User: I have an antibody Fv designed against a carrier domain-containing protein from Phyllobacterium. How does it sit?

Target: MNRQQVREKIIEAYQEVISTSKSLAKVDLTDDTKLFESGLDSLGFAILFAKLHDDLGWDPFSLTEAPFEPETFGDFVAFYADNQP

Starting design: VH: QVQLVQSGAEMKKPGSSVKVSCKASGGSFKFAEVDWVRQAPGQGLEWMGGIDFSLGTTKYAEKFQGRLTITADRATNTAYMELSSLRFEDTAIYYCARLVPLFGGIIIEFYWGQGTLVTVSS VL: DIVMTQSPLSLPVTPGEPASISCRSNQSVYEYAGISILNWYLQRPGQSPQVLIYFGSRRDPGVPDRFSGSGSGTDFTLKISRVEAEDVGVYYCMQDTEDSNTFGPGTKVDIK

This is the structural model for those sequences.
């Protein structure tokens, strides 16, 4: 997948997680959006990661030993796009 | 590997308070919730509350509202619980735990602290 | 209030045989994006609890594949395909919601 396709999958999953929450508020994600300001709590992030694994059939955490400490949404997209099977 | 290390056992009198610490060793609480769970002698697990480091919010079981305060110090990767107005039935082992997965994907480690025995007696 | 129940509460087992533990909720278990927030923990004698299964069916790393979780809605099941002596302990299900967590009462698994 190219970076734009990965980005679209991540946004789709994010929107599904937010839309099923009673308390979380949607944020318009840009590459500069800080992950702590995305509207997700820790359970929401955990579900996002699980949802992405189901939707993609893979995740970068099992495919690389590179440290994953993203600060922004753009960093998050890059980590997925750069660590595909 | 991240480990949760709790403060030592406490002997307390009824009406007093106890504060238990829980420190993450070898990692951080980033993107995590830390939960407090207790177990009275011979009994099951009882969730007390938790603190979410992503949003900085706390949750409390209804039973403990008014008596339980959960705090955290991000600089030291330490969470705390303080239970006030202690009763004999508060005698239990108190655990801190990461009940919510730490990182994405399907490979996530959940961690429980070693437990802190709090004994309430006259 | 959410009430979780488990069946059986006591489960004597013979090594090599299968075992099954049921967990039921009085309300549909919370779902996020179609994922049931239902975990299974094992507490071995004298030890802190440890996770076996999270989000209904996902095994924690290092958990043997003889453990499996299934279910949806109000009914969830933990299965052990071939029980081993090291599987002795108390098994708890737990539901996580946006507001709270609720443990089941536990199922004590012992060797016959």
């Amino acid at each position: 997948m190219n970076r734009q396709q990965v980005r679209e999958k991540i946004i789709e999953a994010y929107q599904e997680v937010i839309s099923t929450s009673k308390s979380l508020a949607k944020v318009d994600l840009t590459d500069d959006t800080k992950l702590f300001e995305s509207g997700l709590d820790s359970l929401g992030f955990a579900i996002l990661f699980a949802k992405l694994h189901d939707d993609l059939g893979w995740d970068p955490f099992s495919l690389t030993e590179a440290p994953f400490e993203p600060e922004t949404f753009g960093d998050f997209v890059a980590f997925y796009a750069d660590n595909q099977p | 590997q991240v480990q949760l290390v709790q403060s030592g056992a406490e002997m307390k009198k009824p009406g007093s308070s106890v504060k238990v610490s829980c420190k993450a060793s070898g990692g951080s609480f980033k993107f995590a919730e830390v939960d407090w769970v207790r177990q009275a002698p011979g009994q099951g697990l009882e969730w007390m509350g938790g603190i979410d480091f992503s949003l900085g919010t706390t949750k409390y079981a209804e039973k403990f509202q008014g008596r339980l305060t959960i705090t955290a110090d991000r600089a030291t990767n330490t969470a705390y619980m303080e239970l006030s107005s202690l009763r004999f039935e508060d005698t239990a082992i108190y655990y801190c735990a990461r009940l919510v997965p730490l990182f994405g994907g399907i490979i996530i480690e959940f961690y429980w602290g070693q437990g802190t025995l709090v004994t309430v007696s006259s | 209030d959410i009430v979780m129940t488990q069946s059986p509460l006591s489960l004597p087992v013979t090594p090599g045989e299968p075992a099954s533990i049921s967990c039921r909720s009085n309300q549909s278990v919370y779902e996020y994006a179609g994922i049931s927030i239902l975990n299974w923990y094992l507490q071995r004698p004298g030890q802190s609890p440890q996770v076996l299964i999270y989000f209904g069916s996902r095994r924690d790393p290092g958990v043997p594949d003889r453990f499996s979780g299934s279910g949806s809605g109000t009914d969830f099941t933990l299965k052990i395909s071939r029980v081993e002596a090291e599987d002795v302990g108390v098994y708890y299900c737990m539901q996580d919601t946006e507001d709270s967590n609720t443990f089941g009462p536990g199922t004590k698994v012992d060797i016959k």

Reply: The structures and binding effects here are computed, and only experiments could confirm them. H: and L: mark the heavy and light chains, each numbered sequentially; unprefixed residues are the target's.

The heavy chain covers Leu35, Phe36 and Phe45 with H:Phe31 and hydrogen-bonds to Ser42 through H:Asp52. The light chain lies against helical Leu43, Ala46, Ile47 and Ala50, and reaches Thr20 to Lys22.

User: H:Gly104 only grazes Phe49 and Phe61. Does H:glycine 104 to aspartate gain or lose predicted affinity?

Reply: Neither, so the parent sequence stays. The aspartate finds no steady partner, though L:Ala33 picks up Lys51. There seems little here to lose.

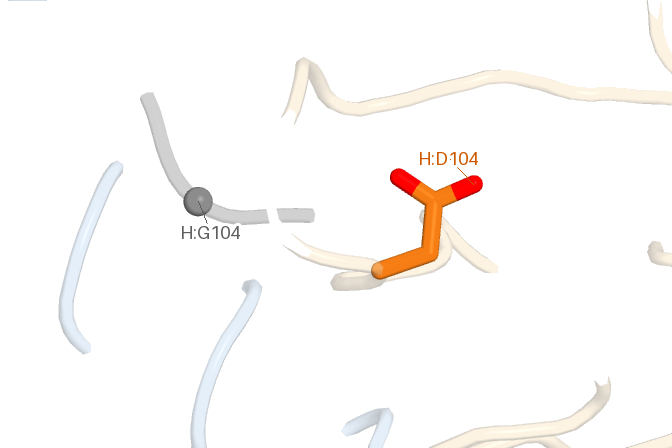
H:glycine 104 to aspartate, with no target residue near enough to draw; close-ups show old side chains gray, new ones orange and target residues blue. Throughout, dashed lines are the polar contacts of just the one model drawn; a bond that most other predictions lack is treated as absent in the text.

User: L:Tyr32 rests against Thr20, Ser21, Leu43, Gly44 and Ile47. Is L:tyrosine 32 to serine worth synthesizing for tighter binding?

Reply: Likely yes. It is predicted to bind better and becomes the parent sequence. Serine keeps Ile47 and hydrogen-bonds to Thr20. L:Ala33 gains Lys51 and L:Asp99 forms a salt bridge with Lys22, while L:Ile35 leaves Ile47 and backbone hydrogen bonds to Thr20 and Ser42 disappear. A small polar residue may let this CDR-L1 loop settle more comfortably.

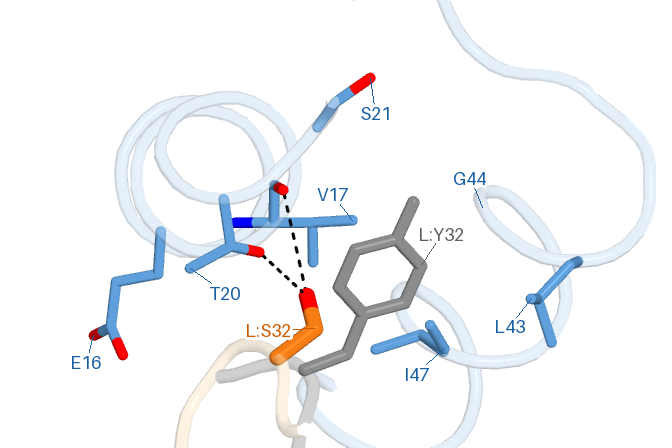
L:tyrosine 32 to serine, beside Thr20, Ser21, Leu43 and Ile47.

User: H:Ile107 has no steady target contact. Is H:isoleucine 107 to proline an improvement?

Reply: No, predicted binding is neither better nor worse. Proline also stays clear of the target, although H:Phe103 gains Phe45. The edit is left behind.

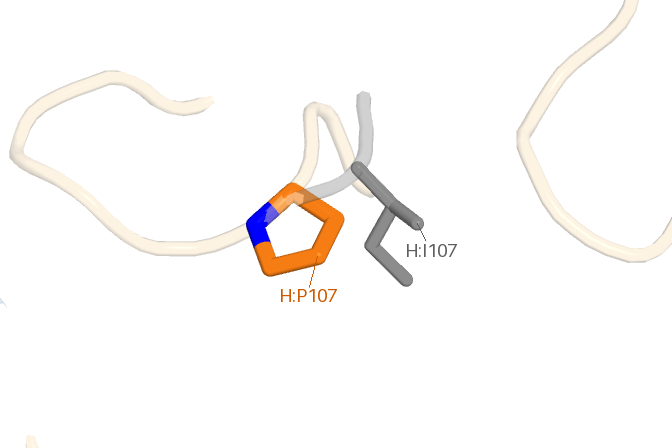
H:isoleucine 107 to proline, with no target residue within drawing range.

User: H:Leu55 leans on Asp41. Does H:leucine 55 to arginine give better affinity than the parent sequence?

Reply: No, expected affinity is about equal, and leucine stays. Arginine touches Asp41 without forming a salt bridge, so its charge apparently goes unused.

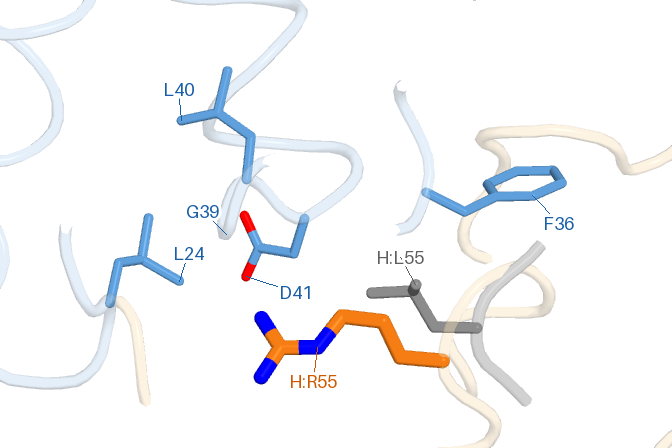
H:leucine 55 to arginine, near Phe36, Leu40 and Asp41.

User: L:Phe55 lies across Leu43, Ala46, Ile47 and Ala50. True or false: L:phenylalanine 55 to aspartate would cost some binding.

Reply: True, and the predicted loss is large, so phenylalanine stays. Aspartate only brushes Ala50, and L:Ile35 loses Lys51. A short, charged side chain probably cannot cover this nonpolar helix face.

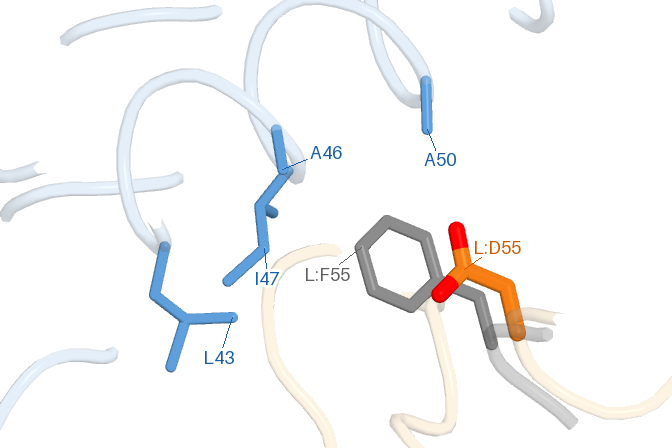
L:phenylalanine 55 to aspartate, facing Leu43, Ala46, Ile47 and Ala50.

User: L:Arg58 touches Ala50 and forms a salt bridge with Asp54. How does L:arginine 58 to lysine rank against the parent sequence?

Reply: Level in predicted binding, so it is not adopted. Lysine keeps both interactions, suggesting either positive side chain serves.

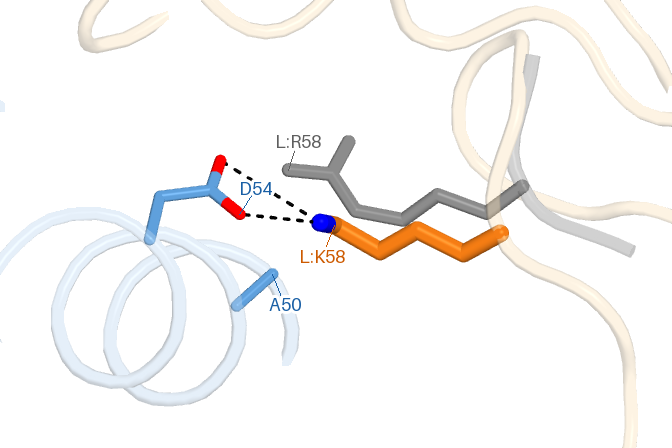
L:arginine 58 to lysine, with Ala50 and Asp54.

User: Back at the leucine touching Asp41, does H:leucine 55 to tyrosine gain or lose affinity?

Reply: Neither; computed affinity is conserved and leucine remains. Tyrosine contacts Phe36, Leu40 and Asp41 and hydrogen-bonds to the Phe36 and Leu40 backbone. The contacts do not explain why this earns nothing.

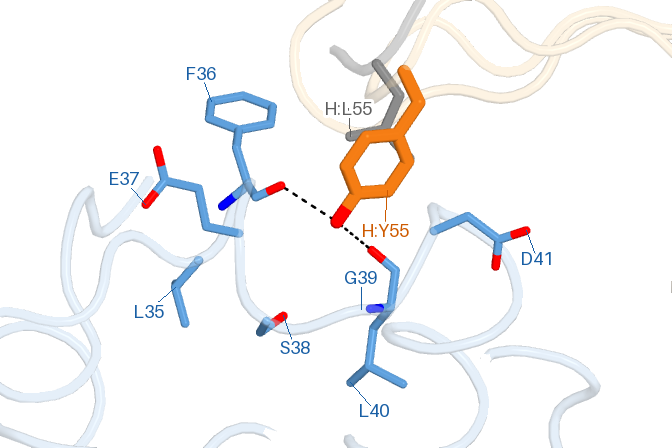
H:leucine 55 to tyrosine, along the loop from Leu35 to Asp41.

User: L:Ile35 sits against Ala50 and Lys51. Is L:isoleucine 35 to glutamate worth making?

Reply: No, this mutant is predicted to bind worse and is dropped. Glutamate keeps Ala50 but loses Lys51 and comes close to Asp54, where like charges probably repel.

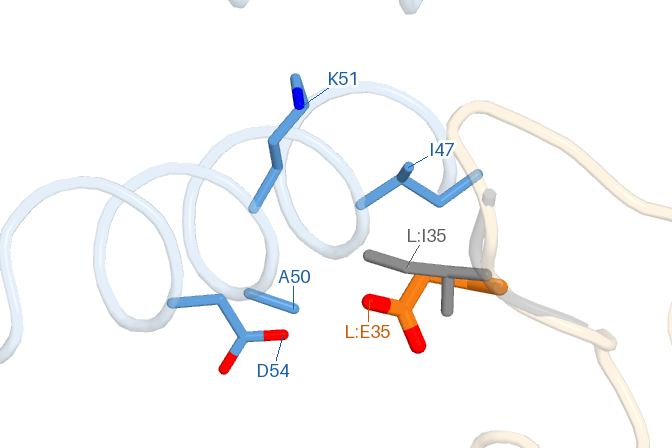
L:isoleucine 35 to glutamate, near Ala50, Lys51 and Asp54.

User: H:Phe103 contacts Phe49 and Phe61. Does H:phenylalanine 103 to leucine improve binding?

Reply: No, modelled binding is unchanged, as is the parent sequence. Leucine retains only Phe49, so the Phe61 contact appears dispensable.

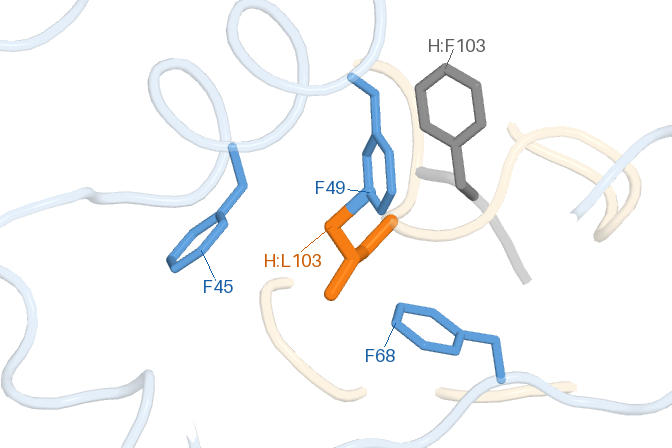
H:phenylalanine 103 to leucine, near Phe45, Phe49 and Phe68.

User: H:Leu102 makes no lasting target contact. Does H:leucine 102 to glycine give better affinity?

Reply: Yes, predicted affinity is better, and this mutant becomes the parent sequence. Glycine skims Phe49, Phe61 and Phe68, while H:Ile107 now packs against Phe61. Less bulk and a freer backbone may let CDR-H3 fit this aromatic patch more closely.

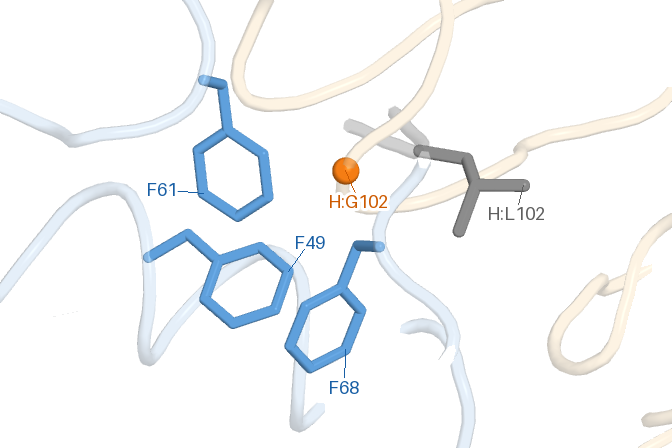
H:leucine 102 to glycine, beside Phe49, Phe61 and Phe68.

User: H:Ala32 hydrogen-bonds to Ser42 through its backbone. True or false: H:alanine 32 to serine would cost binding.

Reply: False; predicted binding is retained, though not improved, so alanine stays. The bond survives, presumably because it does not involve the edited side chain.

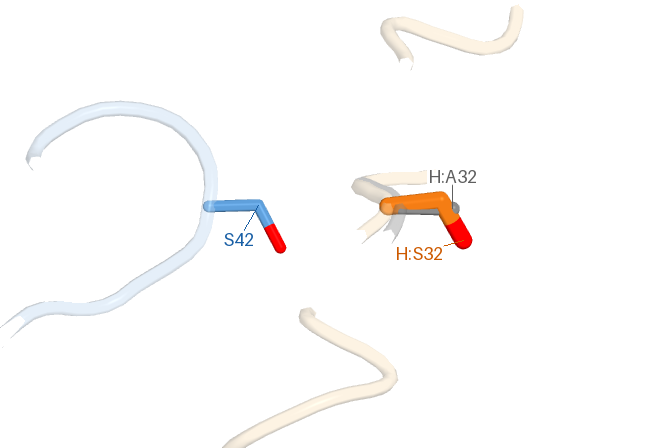
H:alanine 32 to serine, next to Ser42.

User: L:Ile37 touches Ile47. Where does L:isoleucine 37 to leucine rank?

Reply: Level with the parent sequence in the predictions, so it is set aside. Leucine keeps Ile47 and adds Leu43, and L:Arg58 hydrogen-bonds to the Ala50 backbone. Either hydrophobic shape seems to fit.

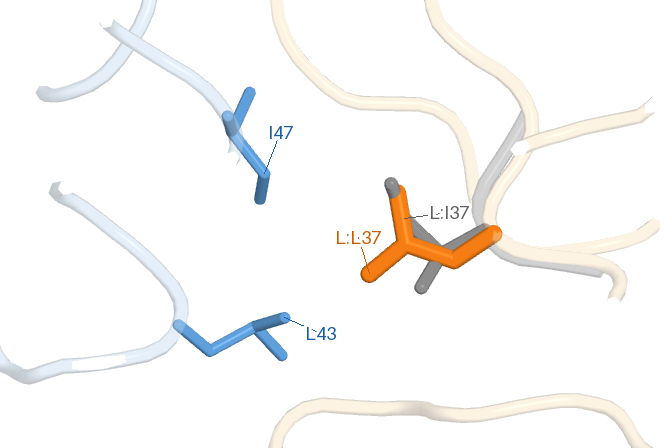
L:isoleucine 37 to leucine, with Leu43 and Ile47.

User: H:Ile106 scarcely reaches Phe61. Does H:isoleucine 106 to serine gain or lose affinity?

Reply: Neither is predicted, and isoleucine stays. Serine meets Phe61 just as lightly, so this position probably contributes little.

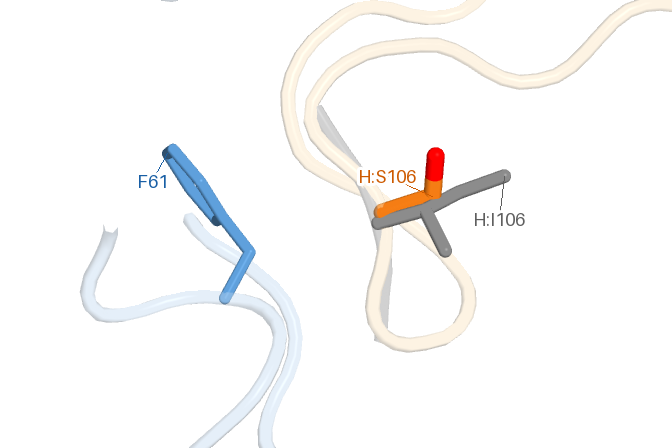
H:isoleucine 106 to serine, near Phe61.

User: Returning to the ring over Leu43, Ala46, Ile47 and Ala50, is L:phenylalanine 55 to valine worth synthesizing?

Reply: No, it is predicted to bind far worse and is discarded. Valine only grazes Ala46 and Ala50. H:Pro101 loses Ser42, Phe45 and Phe49, despite new heavy-chain contacts with Ser42 and Leu43. Since both valine and aspartate fall short, the ring's breadth likely matters, beyond being nonpolar.

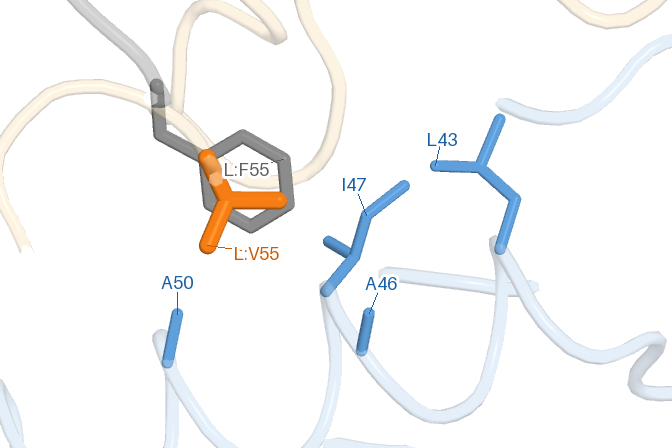
L:phenylalanine 55 to valine, facing Leu43, Ala46, Ile47 and Ala50.

User: In the current parent sequence, H:Phe103 has no steady contact. Is H:phenylalanine 103 to tryptophan an improvement?

Reply: No, computed binding is about the same, so phenylalanine remains. Tryptophan reaches Glu69, while H:Ile107 trades Ala50 and Phe61 for His53. These changes may cancel out.

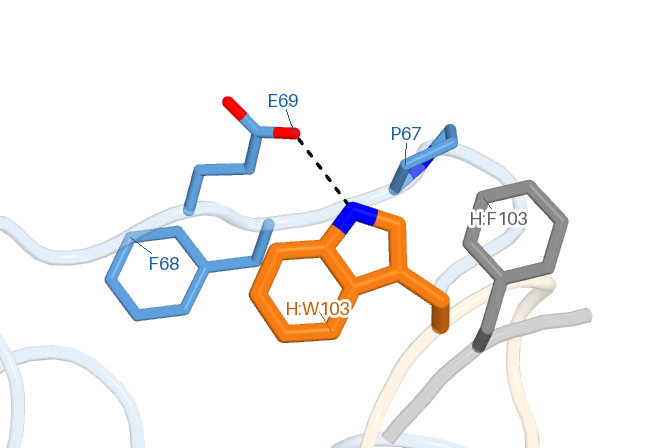
H:phenylalanine 103 to tryptophan, near Pro67, Phe68 and Glu69.

User: H:Asp52 touches Asp41 and hydrogen-bonds to the side chain and backbone of Ser42. Does H:aspartate 52 to glutamate give better affinity?

Reply: No, predicted affinity is about equal, and aspartate stays. Glutamate preserves those bonds and H:Leu99 gains Ser42, but the longer acid lies near the like charge of Asp41, perhaps offsetting any benefit.

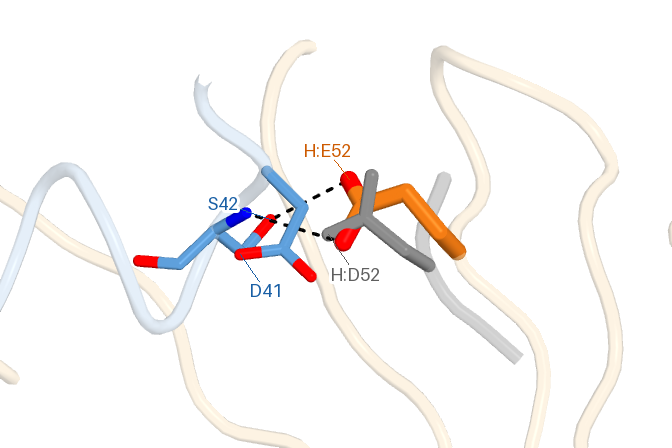
H:aspartate 52 to glutamate, with Asp41 and Ser42.

User: Which design is best overall, and what does this target want?

Reply: The best combines L:tyrosine 32 to serine with H:leucine 102 to glycine. It is predicted to bind far better than the start, with a confidently modelled interface.

Final design: VH: QVQLVQSGAEMKKPGSSVKVSCKASGGSFKFAEVDWVRQAPGQGLEWMGGIDFSLGTTKYAEKFQGRLTITADRATNTAYMELSSLRFEDTAIYYCARLVPGFGGIIIEFYWGQGTLVTVSS VL: DIVMTQSPLSLPVTPGEPASISCRSNQSVYESAGISILNWYLQRPGQSPQVLIYFGSRRDPGVPDRFSGSGSGTDFTLKISRVEAEDVGVYYCMQDTEDSNTFGPGTKVDIK

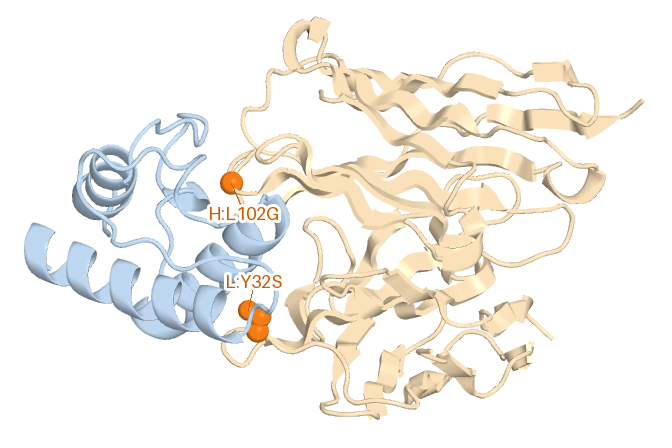
The whole final complex, with the target pale blue, the binder pale orange and the changed side chains as orange spheres.

The predictions favor a broad aromatic at L:55 over Leu43, Ala46, Ile47 and Ala50, flanked by hydrophobic residues at L:35 and L:37. They favor a small hydrogen-bonding residue at L:32 beside Thr20, and glycine at H:102, with H:Pro101 and H:Ile107 packing around Phe49.

Either positive residue at L:58 pairs with Asp54, and either acid at H:52 hydrogen-bonds to Ser42. H:Phe31 on Leu35, Phe36 and Phe45, and L:Glu98 on Ser21 and Lys22, also carry the modelled interface, though neither is varied.

Added contacts at H:55 bring no predicted gain. What the predictions disfavor is shrinking L:Phe55 or placing a negative charge at L:35, close to Asp54.